Engineer: An arginine sits among glutamates on a helical face of our target, a helix-turn-helix conjugative transposon-like domain-containing protein from Brevibacillus. The binder is a nanobody, numbered sequentially along its chain.

Target: MSLLTLVKRAQNNDESAMVEIIERFEPKIRKSLRFTDISVREDIHQEIVFRMIKAVKSYRLANESNRLIDREPL

Starting nanobody: QVQLVESGGGSVQAGGSLRLSCAASGYLSKFRPIAWFRQAPGKGDERVAVILVGASVTNYADSVKGRFTISQDNAKNTVYLQMNSLKPEDTALYYCASTGLRSWGEPYDNWGQGTQVTVSS

The two are predicted to dock like this:
Amino acid sequence: MSLLTLVKRAQNNDESAMVEIIERFEPKIRKSLRFTDISVREDIHQEIVFRMIKAVKSYRLANESNRLIDREPL
Amino acid sequence: QVQLVESGGGSVQAGGSLRLSCAASGYLSKFRPIAWFRQAPGKGDERVAVILVGASVTNYADSVKGRFTISQDNAKNTVYLQMNSLKPEDTALYYCASTGLRSWGEPYDNWGQGTQVTVSS
Repeated sequence: MSLLTLVKRAQNNDESAMVEIIERFEPKIRKSLRFTDISVREDIHQEIVFRMIKAVKSYRLANESNRLIDREPL
Repeated sequence: QVQLVESGGGSVQAGGSLRLSCAASGYLSKFRPIAWFRQAPGKGDERVAVILVGASVTNYADSVKGRFTISQDNAKNTVYLQMNSLKPEDTALYYCASTGLRSWGEPYDNWGQGTQVTVSS
């Protein structure tokens, strides 16, 4: 199932879709924490996943020409 | 690394119920996925249920939907799998797993040794 389909489902309160999104990103989250002090990794992991949940809920789904604005234009 | 210890396995007749426990040796942060997997003889691993710690958000394999329920206690250090309407096909080694901080190739890299469930007809 595509990530976009999972995001659409999660935005419609499908809990199973949100779990799948988080599972797919766990390797990336883990990789991003590999240089972080082990004493704070759990707290930072929680913060990253919390922010992911919020980002999924607020993401605007659009064609390639109308993407969610999360960076400056040229 | 948090250690995971499973318990509650055993033998039961078809149609019966069992409740498995996954005890964590320490704190599990909110939103961390904790899953139950099973491995039947000669088969690969199947992820049967997942819960996000502290959020009570779940995902189930189609093979167990409506029969199995994953949950956690309020202290967030134990995850349960309630298995109802058991079938001989549910016979497997059941183990819980969490996402850890050791590898980046697979979602789950921290798991216990498992508890055997045997369902006889």

How do they meet?

Analyst: Every structure and binding effect here is a computed prediction, not a measurement. That arginine, target R30, hydrogen-bonds to the binder's CDR3 backbone. CDR2 covers target V19 and I22, CDR1 reaches target E42 through I53, and framework R47 forms a salt bridge with target E23. Mutations are always in the binder, and each variant is compared with the parent sequence, the best so far.

Engineer: What does F31M/S103A do? In CDR1, F31 rests against target Q46, V49, F50 and I53, while the backbone of S103 in CDR3 bonds to target R30.

Analyst: Predicted affinity falls. M31 keeps only target V49 and I53, and A103 lies against target K31 and R34. Methionine may cover this largely hydrophobic patch less well than a ring, though either mutation could be responsible.

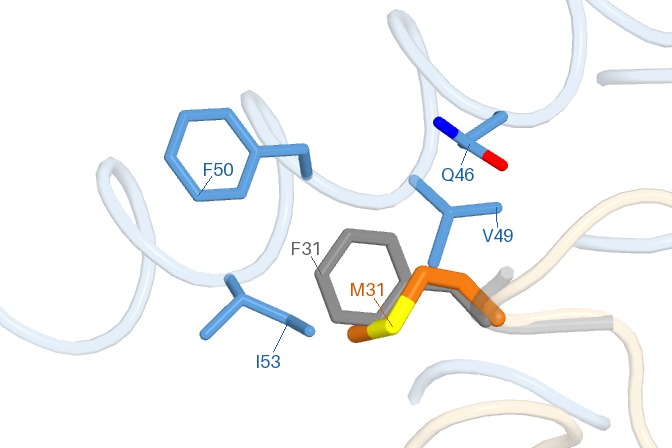
F31M beside target Q46, V49, F50 and I53, with the old side chain gray, the new one orange and target residues blue. Here and below, any dashes link polar atoms that lie close in one sampled model; a bond that most other predictions lack is treated as absent in the text.

Engineer: And K30Q/F31N? Binder K30 touches target Q46, next to where F31 sits.

Analyst: It ranks far lower, and the complex cannot be placed reliably. A small polar asparagine probably suits the hydrophobic patch poorly, but the lysine is lost too.

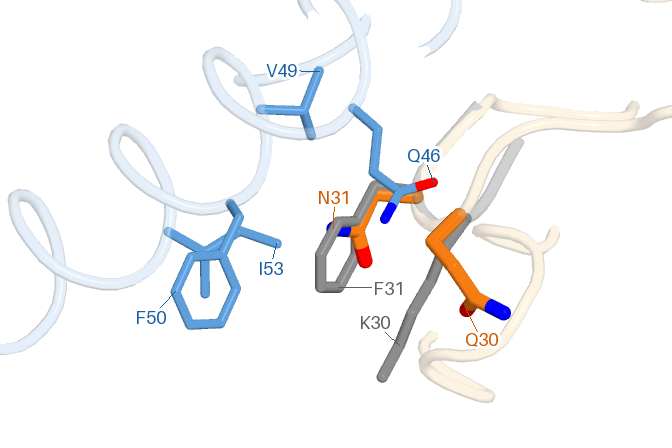
F31N and K30Q with target Q46, V49, F50 and I53.

Engineer: Take F31M/R32K/P107A. Besides the F31 patch, this involves R32, which pairs with target E42 and touches H45, and P107, whose backbone bonds to target R30.

Analyst: The predicted effect is strongly negative, with no dependable pose. Lysine keeps the charge but lacks arginine's broad hydrogen-bonding head, and alanine may loosen CDR3. Their effects can't be separated from that of M31.

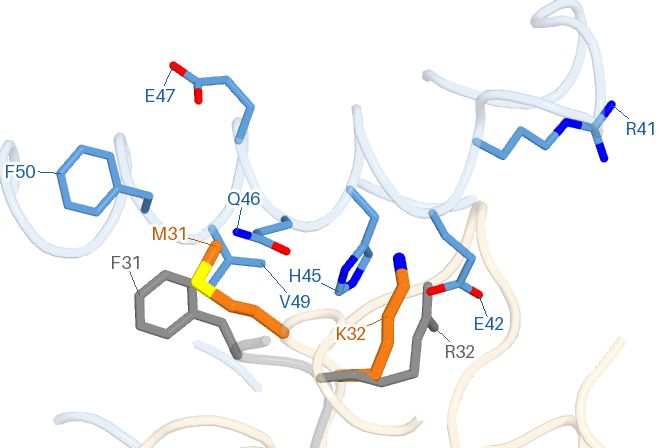
F31M and R32K overlaid on the parent's pose, near target E42, H45, V49 and F50.

Engineer: What about R102S/Y108L in CDR3? R102 has no lasting contact, while Y108 lies against target E23 and hydrogen-bonds to it.

Analyst: The variant is predicted to bind far more weakly, and its placement is uncertain. Leucine cannot supply that side-chain bond, and removing a positive charge near an acidic surface may also matter.

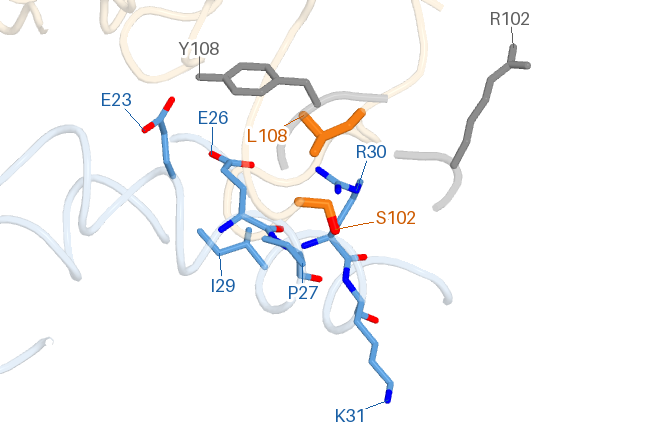
Y108L and R102S laid onto the parent's pose, near target E23, E26 and R30.

Engineer: How does S29L/N59D fare? S29 hydrogen-bonds to target E42, and N59 in CDR2 touches target S16 and V19, bonding to the S16 backbone.

Analyst: Predicted affinity falls sharply, and no trustworthy pose emerges. Both side chains lose a hydrogen-bond donor, and aspartate might be repelled by nearby target E20.

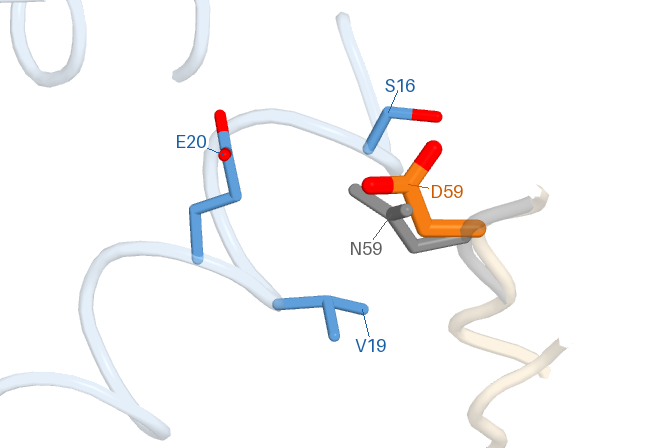
N59D superposed on the parent's pose, with target S16, V19 and E20.

Engineer: Consider G100S/Y108W. G100 in CDR3 only grazes target R30, and Y108 holds target E23.

Analyst: The pair is predicted to be very damaging. With the binding geometry unresolved, I can only suggest that tryptophan is too bulky or misses tyrosine's hydroxyl. Serine might also alter the loop.

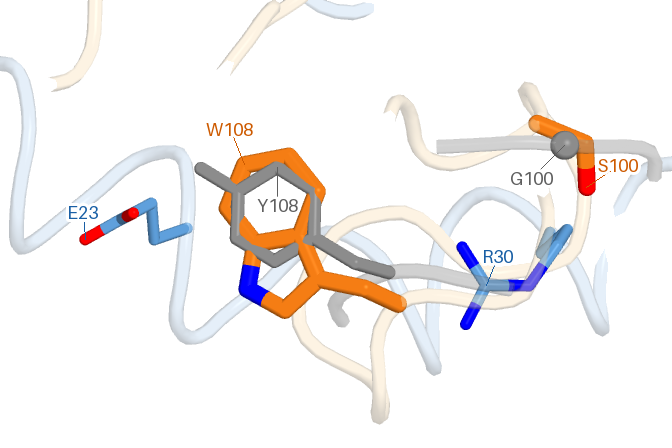
G100S and Y108W overlaid on the parent's pose, beside target E23 and R30.

Engineer: And K30H/R32F/E106D? The old residues meet target Q46, target E42 and H45, and, through the E106 backbone, target R30, respectively.

Analyst: This ranks much lower, without a credible pose. Phenylalanine cannot form the salt bridge to target E42, a plausible cost among several simultaneous changes.

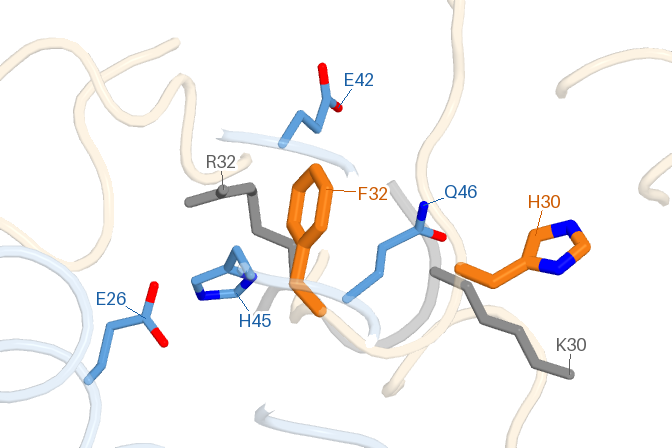
R32F and K30H near target E26, E42, H45 and Q46.

Engineer: What happens with T99N/W104L in CDR3? T99 hydrogen-bonds to target E26, and W104 leans on target K31.

Analyst: It is predicted to bind more weakly. N99 merely brushes target R30, while L104 meets target R30, R34 and R41. Binder P33 loses target I22 and E26, so the new contacts may come at the price of a shifted fit.

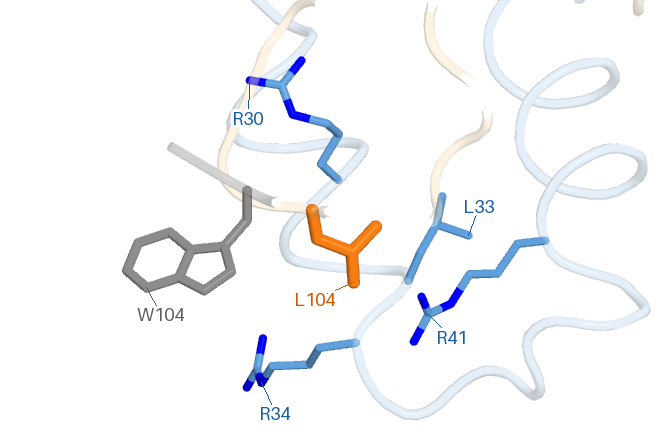
W104L with target R30, R34 and R41, the old binder laid onto the new pose.

Engineer: How about P33L/S103P? P33 in CDR1 sits against target I22 and E26, and the S103 backbone bonds to target R30.

Analyst: Predicted affinity rises, and this becomes the parent sequence. L33 packs against target I22 and E23, and P103 against target R34. Binder R102 gains a backbone bond to target R30, although T99 loses its bond to target E26 and R32 comes near the like-charged target R30. Leucine may fill the space better, or proline may steady CDR3.

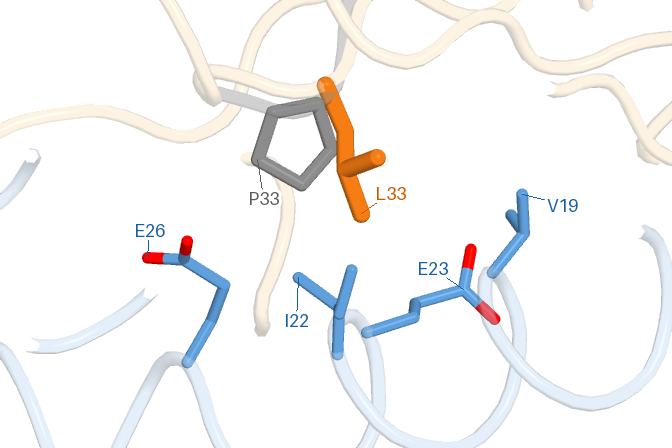
P33L among target V19, I22, E23 and E26.

Engineer: What of L101N/Y108H? L101 in CDR3 lightly touches target R30 and E42, and Y108 still bonds to target E23.

Analyst: Predicted affinity drops steeply, leaving no reliable pose. Histidine may fall short of the glutamate, and asparagine gives up leucine's nonpolar surface.

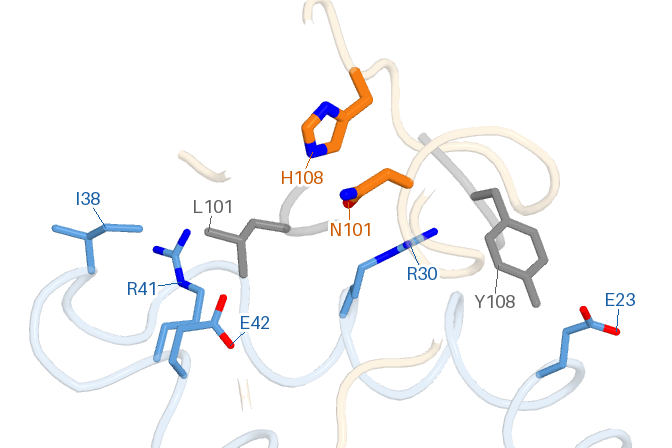
L101N and Y108H laid onto the parent's pose, near target E23, R30 and E42.

Engineer: And V50P/R102G/G105R? V50 in CDR2 touches target V19, the R102 backbone bonds to target R30, and G105 skims target P27.

Analyst: The predicted effect is heavily negative. All these positions keep their contacts, so the local picture explains little. Elsewhere, binder N59 loses its bond to target S16 and R32 a salt bridge to target E26. Proline could be distorting the strand leading into CDR2.

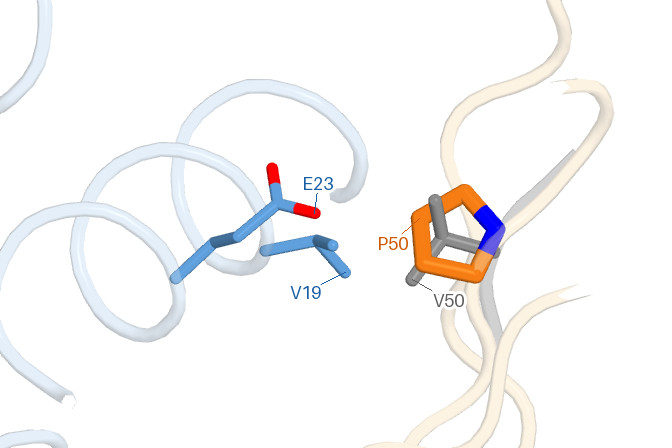
V50P beside target V19 and E23.

Engineer: Take G100N/L101F. Both old residues glance off target R30, and L101 off target E42 as well.

Analyst: It ranks far lower. F101 packs against target E42 and H45, and N100 makes no stable contact. Binder R32 loses target H45 and E26, suggesting that the ring crowds it out.

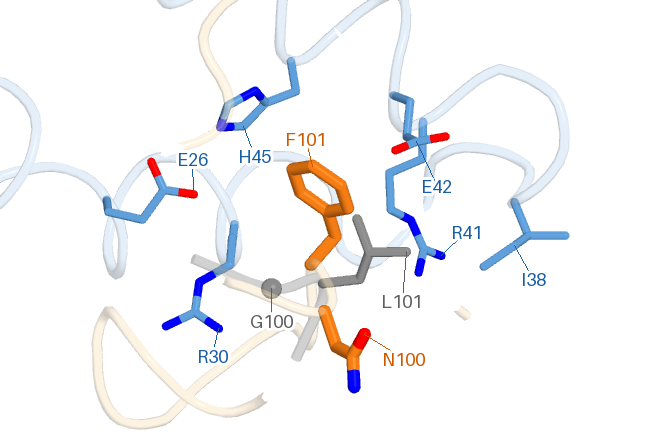
L101F and G100N near target E26, R30, E42 and H45.

Engineer: What does V57M/Y108N do? V57 in CDR2 touches target E15 and V19, while Y108 has its bond to target E23.

Analyst: The pair is predicted to be tolerated, with little change, so the parent sequence stays. M57 reaches target E15 and M18, and N108 has no persistent contact. Methionine may offset a loss, but the tyrosine is evidently not indispensable, which tempers my earlier explanations.

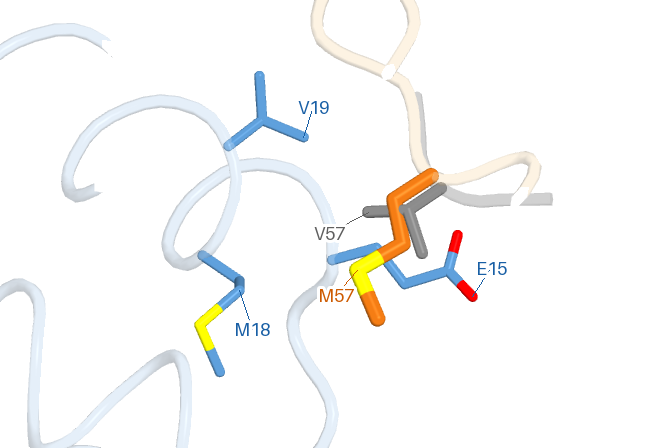
V57M with target E15, M18 and V19.

Engineer: And S29K/L33Y? S29 bonds to target E42, and L33 lies against target I22 and E23.

Analyst: Predicted affinity is about level, and neither mutation is kept. K29 rests on target E42. Y33 covers target V19, I22 and E23 and adds hydrogen bonding, but binder R32 loses target E26 and H45. Gains and losses may cancel.

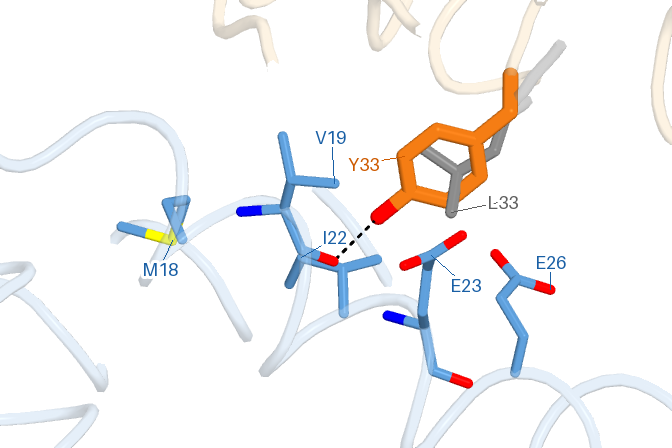
L33Y among target V19, I22, E23 and E26.

Engineer: How does V57L/P107T compare? V57 meets target E15 and V19. P107 touches target E23 and P27, with its backbone bonded to target R30.

Analyst: It is predicted to bind more tightly and becomes the parent sequence. L57 reaches target E15 and M18. T107 keeps the backbone bond and packs against target E23 and E26. Binder T58 gains a backbone bond with target S16, and L101 settles on target R41 and E42. Both loops may seat better, though neither mutation can take sole credit.

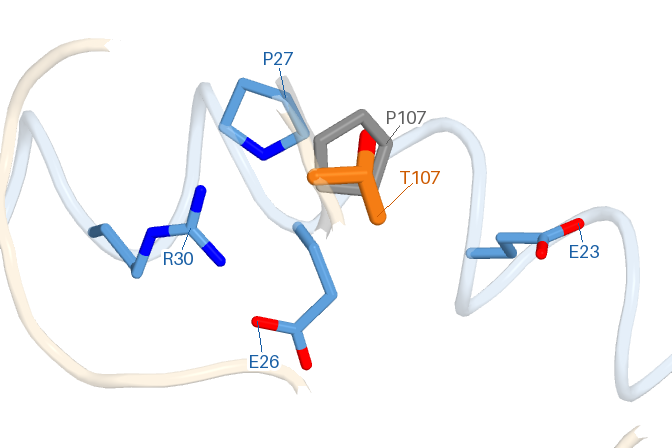
P107T beside target E23, E26, P27 and R30.

Engineer: What about Y108T/D109T? Y108 bonds to target E23, and D109 in CDR3 has only a faint contact with target R30.

Analyst: It ranks much lower, and the pose is indeterminate. Since asparagine at 108 is tolerated in another variant, losing the negative charge near target R30 may contribute, or branched threonines may distort the loop.

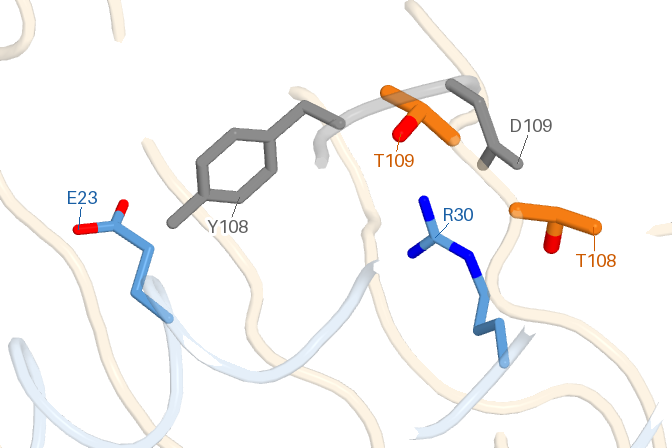
Y108T and D109T overlaid on the parent's pose, with target E23 and R30.

Engineer: Consider S29K/A55P/G100T. S29 bonds to target E42, A55 in CDR2 has no regular partner, and G100 grazes target E26 and R30.

Analyst: The combination is predicted to be advantageous and is carried forward as the parent sequence. K29 lies on target E42, and P55 stays clear of the target. The T100 backbone bonds to target R30, and binder D109 gains a salt bridge to that arginine. This may explain the gain, but no mutation is isolated, and the serine and asparagine variants at 100 rank far lower alongside other changes.

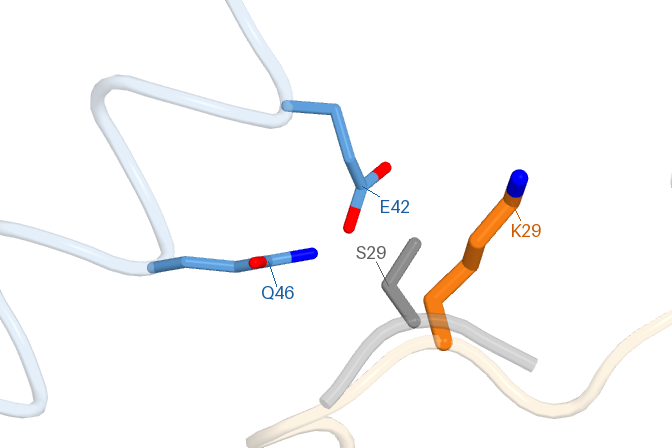
S29K with target E42 and Q46.

Engineer: And F31Y/P103E/Y108R? F31 covers target Q46, V49 and F50, P103 touches target R34, and Y108 bonds to target E23.

Analyst: Predicted affinity falls a long way. Y31 keeps the patch and adds target I53, but neither E103 nor R108 finds a steady partner, and binder T100 loses its bond to target R30. That points to a disturbed CDR3, despite seemingly complementary charges.

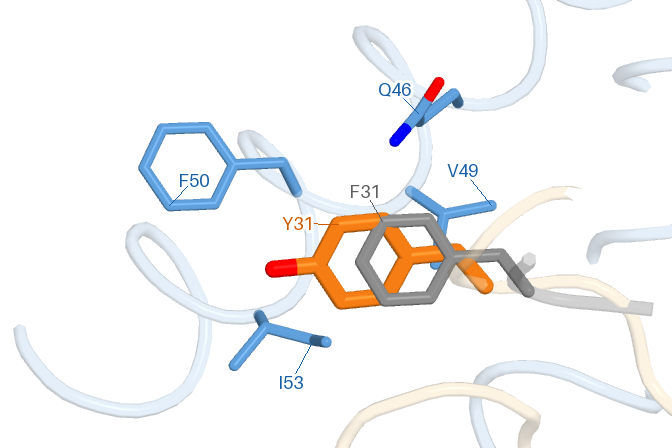
F31Y against target Q46, V49, F50 and I53.

Engineer: Which design is best overall?

Analyst: The one carrying S29K/P33L/A55P/V57L/G100T/S103P/P107T. It ranks far higher than the start, and its interface is predicted with confidence.

Its sequence: QVQLVESGGGSVQAGGSLRLSCAASGYLKKFRLIAWFRQAPGKGDERVAVILVGPSLTNYADSVKGRFTISQDNAKNTVYLQMNSLKPEDTALYYCASTTLRPWGETYDNWGQGTQVTVSS

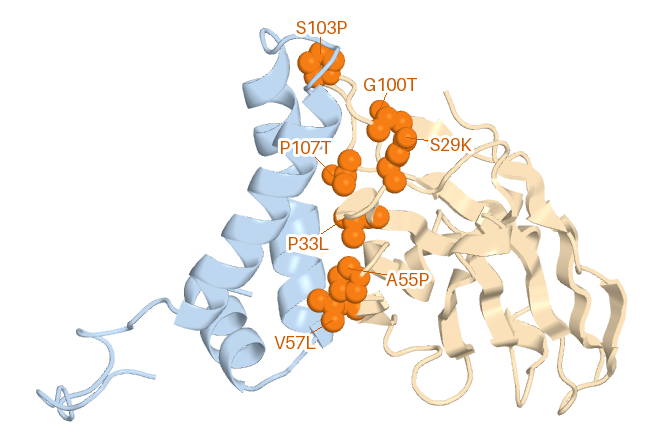
The final complex, with the target pale blue, the binder pale orange and side chains that differ from the start as orange spheres.

Engineer: So what does this target want from a binder?

Analyst: The predictions favor a CDR3 that surrounds target R30 with backbone hydrogen bonds, from binder positions 100, 102, 106 and 107, with D109 supplying the opposite charge. They favor nonpolar side chains at binder 33, 50, 52 and 57 over target M18, V19 and I22, and phenylalanine at 31 against target V49 and F50. Target E42 is served by binder R32 and L101, and target E23 by binder R47 and Y108, although that tyrosine can be replaced in one pairing.

Because mutations come in groups, the cautions are tentative. The predictions disfavor variants that shrink binder F31, replace R32, put an acid at 59 or proline at 50, crowd position 101 with a ring, or trade CDR3's backbone bonds to target R30 for charges that find no partner.